Designing a minibinder against a bacterial glyoxylase-like hydrolase

A tryptophan in a loop is the landmark of this site on a bacterial glyoxylase-like metal-dependent hydrolase, a member of beta-lactamase superfamily II. Near it lie a tyrosine, an aspartate and a strand whose backbone is open to pairing. The binder is a 71-residue miniprotein. However plausible they look, the structures and binding effects described here are all computed, and none is measured.

The target sequence: MQYLDDDIVNLRRPDGSEAQYYWGDGCNVLSEPEGKKEVEIVGLRGVVDRGFIDGRARLRSDALLRLSMVDVQQGDGLIIETPSGKVIFIDGGDNQLFARHANARFPKTSDDDPLIVDLILITHGDADHFDGLTELRKSETDTRPQKRIFVARSGFFTMAS

The starting binder: MRTVKVEIAGKTVLIAYDPDNHGNIKIKGDAEATIGIDSEGRLVVLLQADDAVRALRLNPETKEFEIKKLR

The two are predicted to dock like this:
Amino acid sequence: MQYLDDDIVNLRRPDGSEAQYYWGDGCNVLSEPEGKKEVEIVGLRGVVDRGFIDGRARLRSDALLRLSMVDVQQGDGLIIETPSGKVIFIDGGDNQLFARHANARFPKTSDDDPLIVDLILITHGDADHFDGLTELRKSETDTRPQKRIFVARSGFFTMAS
Amino acid sequence: MRTVKVEIAGKTVLIAYDPDNHGNIKIKGDAEATIGIDSEGRLVVLLQADDAVRALRLNPETKEFEIKKLR
Repeated sequence: MQYLDDDIVNLRRPDGSEAQYYWGDGCNVLSEPEGKKEVEIVGLRGVVDRGFIDGRARLRSDALLRLSMVDVQQGDGLIIETPSGKVIFIDGGDNQLFARHANARFPKTSDDDPLIVDLILITHGDADHFDGLTELRKSETDTRPQKRIFVARSGFFTMAS
Repeated sequence: MRTVKVEIAGKTVLIAYDPDNHGNIKIKGDAEATIGIDSEGRLVVLLQADDAVRALRLNPETKEFEIKKLR
């Protein structure tokens, strides 16, 4: 696994459409035709795009830290993706906005292929910091279309006195 | 500590940083940040909000972030 080491890279797909990818995005080089690199762009859950980038594009072997600071209107919500591929949630706000962001960042989860959240940290006992986390793990009786499945490996809770 | 204010996608992101300790950084805002050290040893924060992207690189001489607009 390699990662983009240029600030921005333009990817051209075989159909001629284009997308931009950025410093730290995962990248596998498939071939190096003259002046180009044929690549897969790789996220935490697999390949997210394929195409050709400039052959001079710089690559690095070290992953980077990614931080998503989610505006949840009430409370806070934070997603950390560590360089080792661990996923940490800190709080989750008081509604579905955090879950919607997490679903956009980590698509195509299911009961058979959940997102593994390595740590959930709750920094405050008030509902506006954690009620949104209940939107992440829904029972089979929940028929809402935004249902997603996340499995925590560990939880750590701090209850404000 | 020093502070830089970044306007991105109609939003404000604040970064508090220590030029002498790259691990001492605080970021507040509504954005995604990719953080690390580039191939020249400079602290980099790549910010993304909506369709806008900024790359901030800590200049070792001035001790200030230089901001580059990518989108």

In the starting model, the binder's fourth strand runs along the target's, with backbone hydrogen bonds from binder A31, A33 and I35 to target M69, L67 and L65. Binder T34, V44 and L46 gather around the tryptophan, target W23, while binder R57 and K68 form salt bridges with target D7. Each round makes one or two swaps in the parent, meaning the best design so far.

Round 1. Grafting R71->H onto the parent loosens its predicted grip on the target. The arginine, at the binder's C-terminus, only grazes target I8, Q20 and Y22; histidine still brushes the last two but misses I8. Lost reach or lost charge may be responsible, though such light contacts are thin evidence. R71 stays.

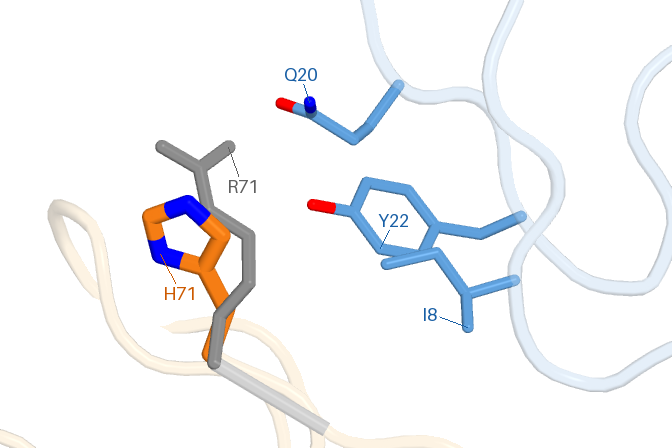
R71->H near target I8, Q20 and Y22, with the old side chain in gray, the new one in orange and target residues in blue. Here and below, any dashes link polar atoms that lie close in one sampled model; the text goes by what most predictions agree on, which may be fewer bonds.

Round 2. The binder bearing V53->R is predicted to fall far short of the parent. Valine, on the sixth strand, rests against target Y22, and with arginine the complex cannot be modelled reliably. A long, charged side chain probably fits poorly where a compact hydrophobic one meets the ring, and the valine is retained.

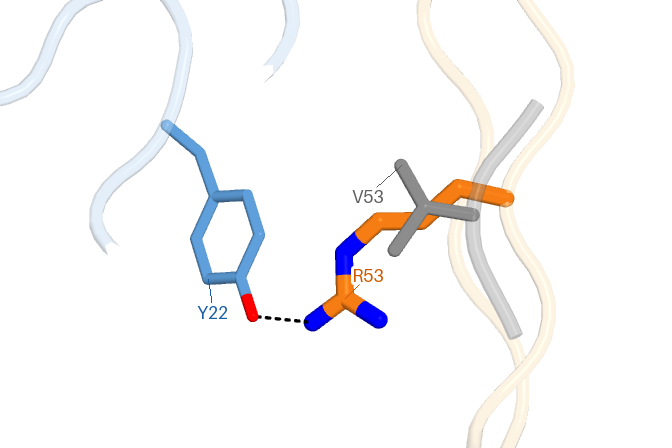
V53->R beside target Y22.

Round 3. If you make R71->Y, predicted binding goes down. The arginine's glancing contacts with target I8, Q20 and Y22 give way to an uncertain placement of the binder. Both rings tried here do worse, which suggests that this end of the chain prefers a flexible, positive side chain. The parent is unchanged.

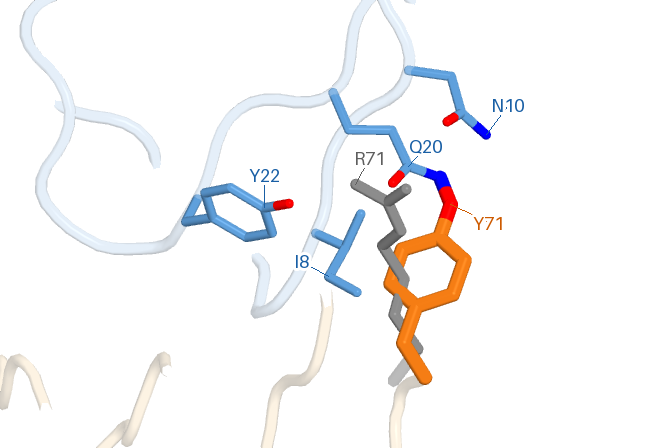
R71->Y with target I8, N10, Q20 and Y22.

Round 4. With E32->F and L70->R together, the binder is a stronger predicted hit than the parent. On the pairing strand, E32 touches target S68 and hydrogen-bonds to target H101. Phenylalanine gives up that bond but lies against target R66, L67, S68 and R105, where the arginines could offer its ring aliphatic and cation-pi contacts. On the seventh strand, L70 touches target D7 and I8, and the arginine holds on to I8. Elsewhere, binder L46 trades target Y22 for D7, binder V53 picks up target I8, and binder K68 loses its bridge to D7. The broader contact at 32 is an attractive explanation, but the credit cannot be divided between the swaps. Both go into the new parent.

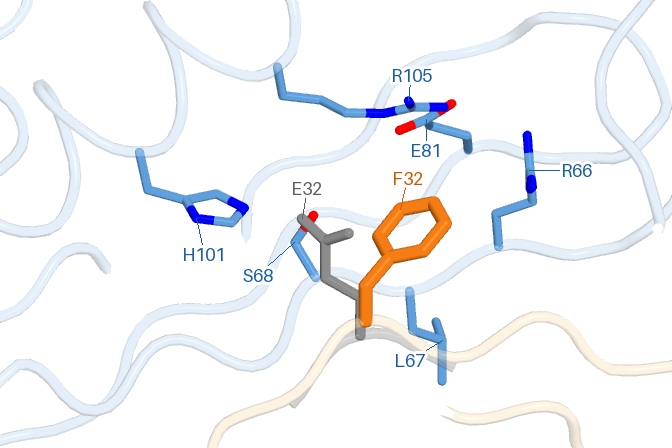
E32->F among target R66, L67, S68, E81, H101 and R105.

Round 5. Putting F32->W into this parent greatly weakens its modelled hold. Phenylalanine fits among target R66, L67, S68 and R105, whereas tryptophan yields no trustworthy arrangement. I suspect the indole is too bulky for that space. F32 remains.

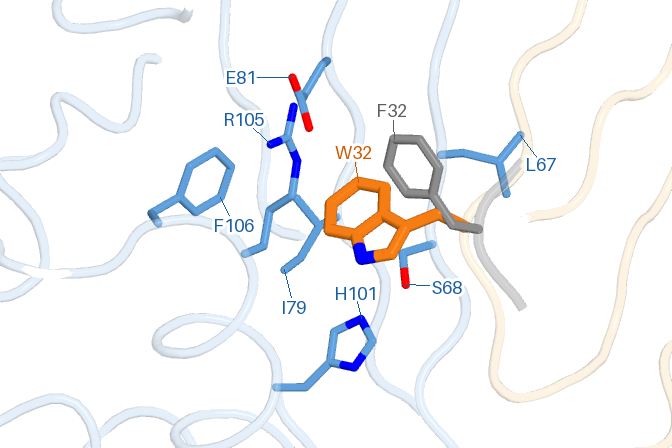
F32->W with target L67, S68, I79, E81, H101, R105 and F106.

Round 6. The binder carrying G29->P underperforms the parent by a wide predicted margin. The glycine sits in the loop leading into the pairing strand and makes only slight contact with target M69; with proline, the binding mode becomes doubtful. Proline restricts the backbone and removes an amide hydrogen, so it may distort the approach to the strand. The glycine is kept.

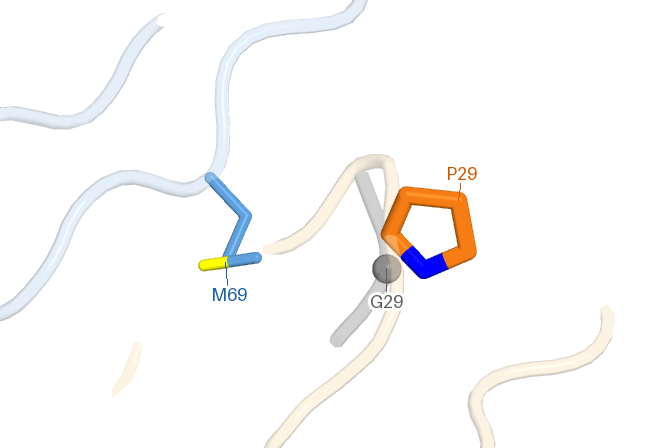
G29->P next to target M69.

Round 7. Make A31->R, and computed binding drops steeply. Alanine and arginine both form the backbone hydrogen bond with target M69, so the contacts do not explain the drop. A large charged side chain may simply be costly to accommodate at this end of the strand. The swap is discarded.

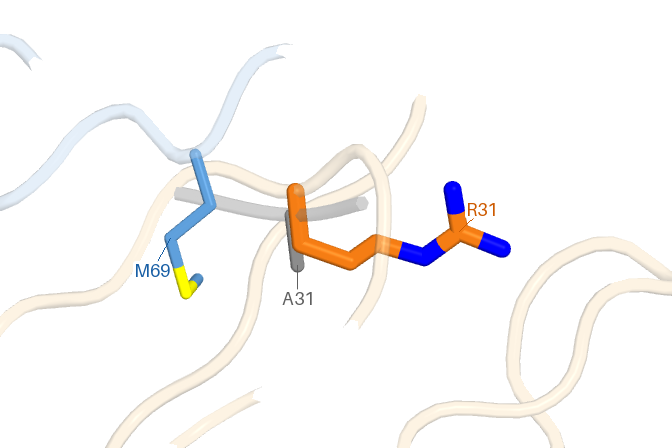
A31->R opposite target M69.

Round 8. The F32->L binder comes out as a weaker predicted hit than the parent. Of the ring's four target partners, R66, L67, S68 and R105, leucine keeps only R105, and binder I35 also loses touch with target L67. Taken with the tryptophan, this suggests that hydrophobicity alone is insufficient and that the size and flat face of a phenyl ring matter. F32 stays.

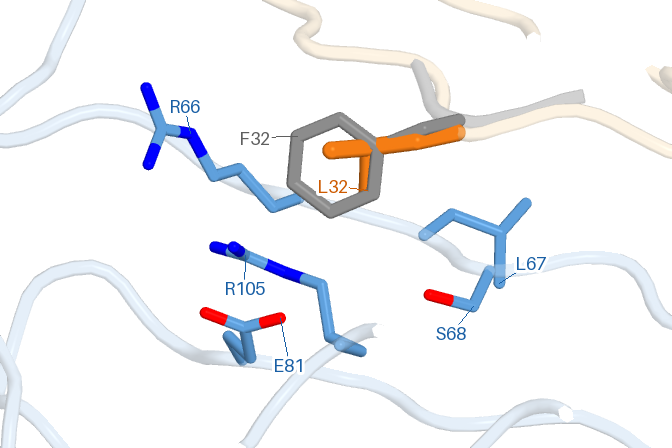
F32->L with target R66, L67, S68, E81 and R105.

Round 9. Introducing L46->K sharply loosens the predicted grip. Leucine, on the fifth strand, lies against target D7 and W23, and the lysine variant finds no dependable position on the target. Even with an aspartate nearby, a charge seems a poor substitute for branched hydrophobic bulk against the indole. The parent keeps L46.

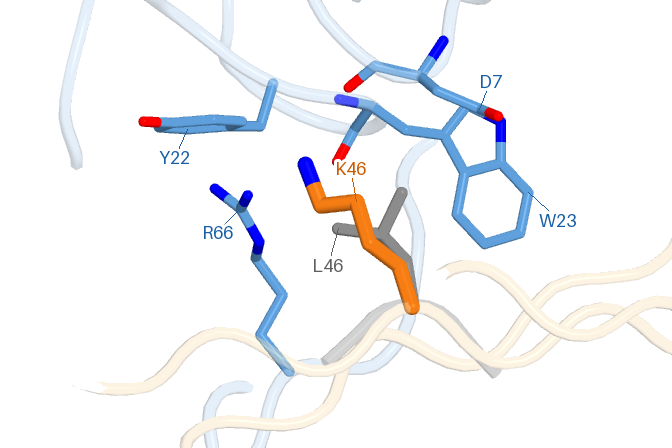
L46->K, laid onto the parent's pose, with target D7, Y22, W23 and R66.

Round 10. The binder bearing D30->E and A31->Q does far worse than the parent in prediction. In the parent, loop residue D30 touches target D71 despite their like charges, and A31 pairs with the backbone of target M69. The variant's placement is too uncertain to read contacts from. Glutamate preserves the charge conflict, and glutamine enlarges position 31 as arginine did, so either could be at fault. Neither is carried forward.

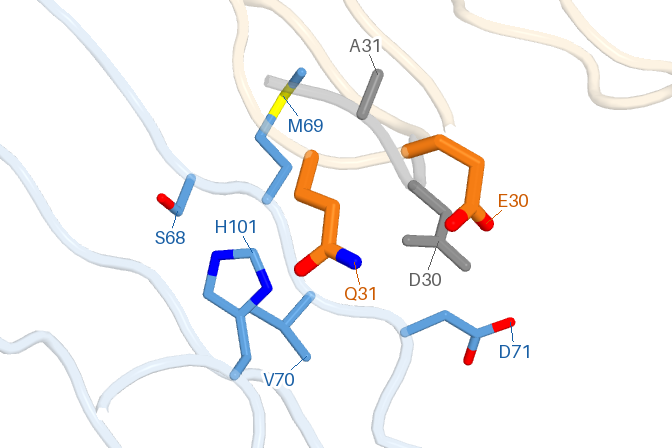
D30->E and A31->Q, laid onto the parent's pose, with target S68, M69, V70, D71 and H101.

Round 11. If you make F32->D and A33->V, expected binding goes down a long way. The parent has the ring against target R66, L67, S68 and R105 and the alanine's backbone bonded to target L67; the variant gives no credible complex. Aspartate removes the aromatic surface and valine adds bulk within the paired strand, but their effects cannot be separated. Both are dropped.

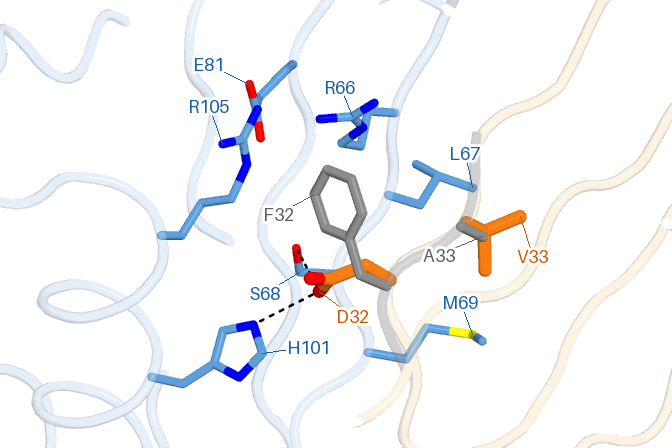
F32->D and A33->V with target R66, L67, S68, M69, E81, H101 and R105.

Round 12. With I27->L, the binder is a stronger predicted hit than the parent. Both isomers contact target M69 from the third strand, and binder I35 loses its contact with target L67, so the contacts offer no clear reason for the gain. Perhaps moving the branch point outward lets the side chain settle more comfortably against the methionine. L27 joins the parent.

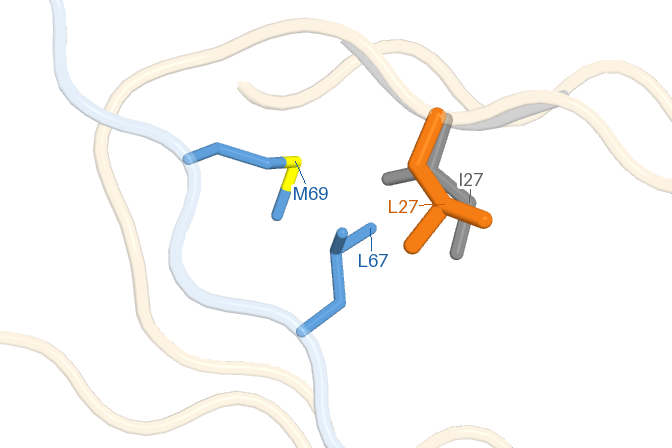
I27->L near target L67 and M69.

Round 13. Grafting R57->V onto the parent weakens its predicted hold. From the sixth strand, arginine forms a salt bridge with target D7, while valine makes no lasting contact with the target. Losing a positive partner for that aspartate is the likely cost. R57 is retained.

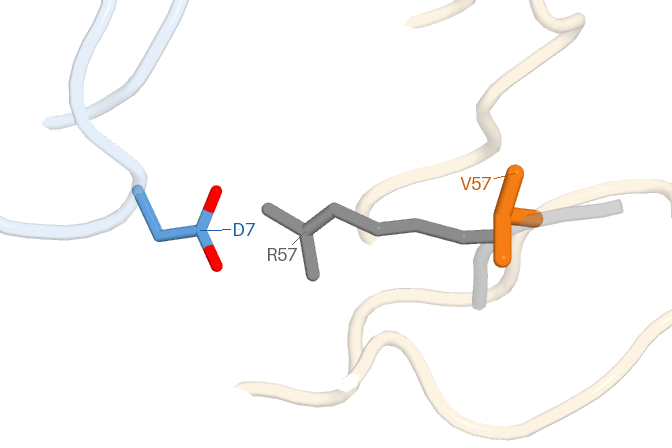
R57->V with target D7.

Round 14. The binder bearing V44->K is predicted to outperform the parent by a wide margin. Valine, on the fifth strand, touches target W23. Lysine preserves that contact and adds a salt bridge to target D7, presumably laying its methylenes along the indole while its amine reaches the carboxylate. Binder R71 also gains a hydrogen bond to target Q20, and the close like-charge approach of binder D30 to target D71 disappears. Lysine fared badly two residues along, so the placement of the charge appears crucial. This becomes the parent.

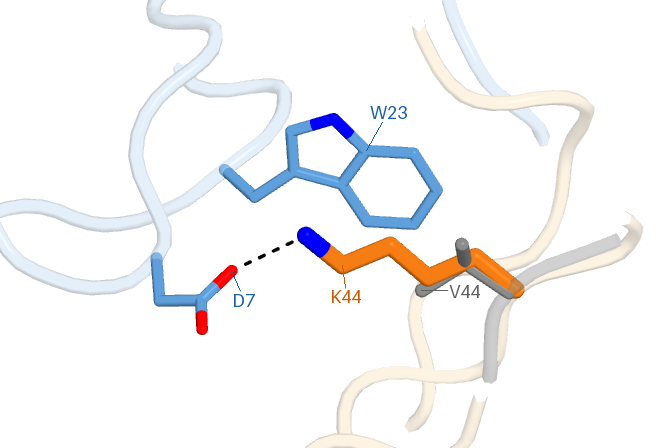
V44->K with target D7 and W23.

Round 15. Make L46->T, and predicted binding falls heavily. Leucine contacts both target D7 and W23, but threonine reaches only W23. Binder R70, which in this parent touches D7 and forms a salt bridge with it, loses both interactions, and binder R71 loses its bond to target Q20. The leucine's nonpolar bulk seems to support this whole corner of the interface, and it stays.

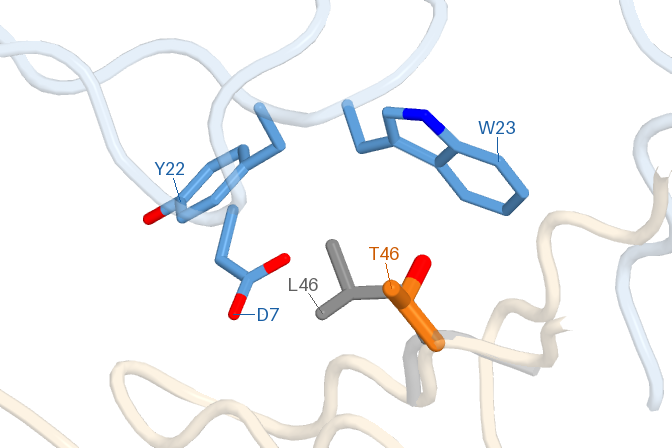
L46->T with target D7, Y22 and W23.

Round 16. With I37->D and L46->R, the binder is a far weaker predicted hit. In the parent, the backbone of I37, on the pairing strand, hydrogen-bonds to target R60, and L46 lies against target D7 and W23. The variant cannot be placed with any assurance. The result fits the poor showing of polar residues at 46, although the aspartate may contribute too. Neither swap is kept.

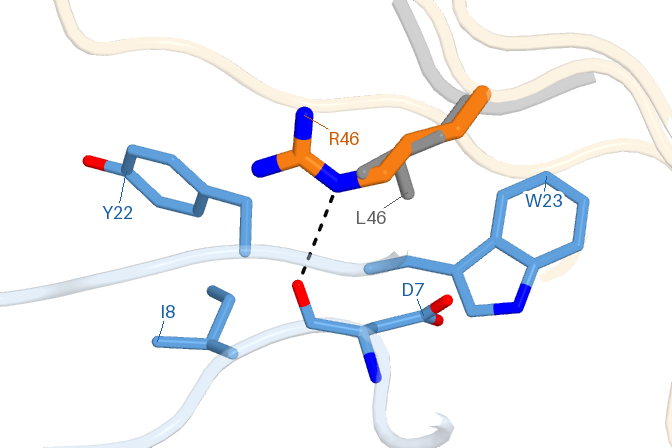
L46->R with target D7, I8, Y22 and W23.

Round 17. Adding A33->M to the parent greatly loosens its modelled grip. Methionine keeps the alanine's backbone bond to target L67 and adds side-chain contacts with target L67 and M69, while binder R71 loses its bond to target Q20. The extra contacts evidently do not pay; the larger side chain may crowd the paired strands and shift the binder. A33 stays.

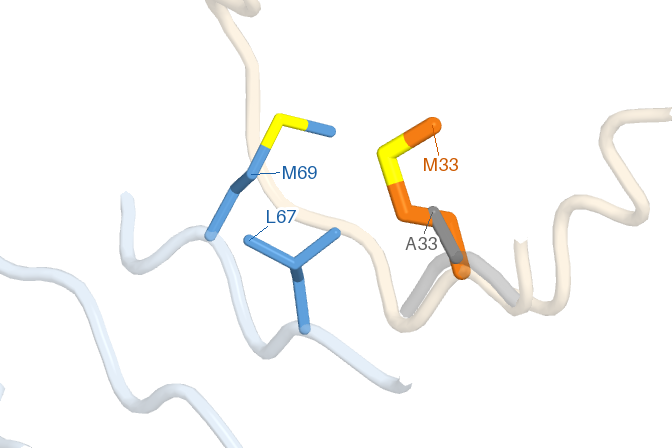
A33->M against target L67 and M69.

The best design overall is the one from round 14, carrying I27->L, E32->F, V44->K and L70->R. It is predicted to bind far better than the starting design, and its interface is modelled with confidence.

The final binder: MRTVKVEIAGKTVLIAYDPDNHGNIKLKGDAFATIGIDSEGRLKVLLQADDAVRALRLNPETKEFEIKKRR

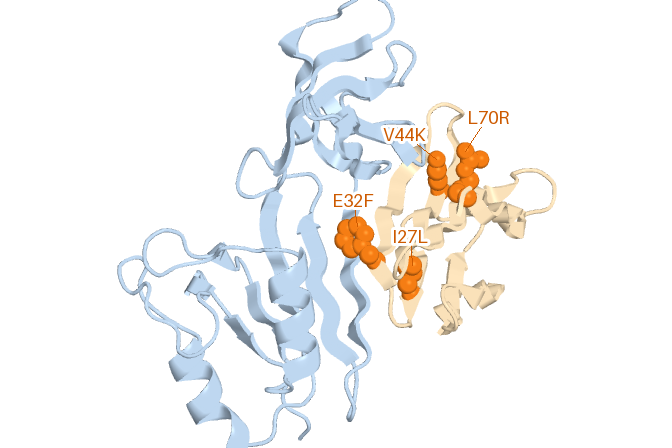
The whole final complex, with the target in pale blue, the binder in pale orange and the side chains that differ from the start as orange spheres.

For this target, the predictions favor a binder strand that pairs through positions 31, 33 and 35 with target M69, L67 and L65. Alanine is preferred at 31 and 33, and glycine over proline at 29 in the preceding loop. Position 32 does best with phenylalanine against target R66, L67, S68 and R105, and position 27 with leucine against target M69.

Around target W23, they favor leucine at 46 and a lysine at 44 that also reaches target D7, with a compact valine at 53 against target I8 and Y22. Arginine is preferred at 57 and 71, and the arginine at 70 bridges to D7 in the final model, though it was never tested alone. The things to avoid are larger side chains at 31 and 33, a bigger ring or a leucine at 32, polar or charged residues at 46, arginine at 53, and rings at 71.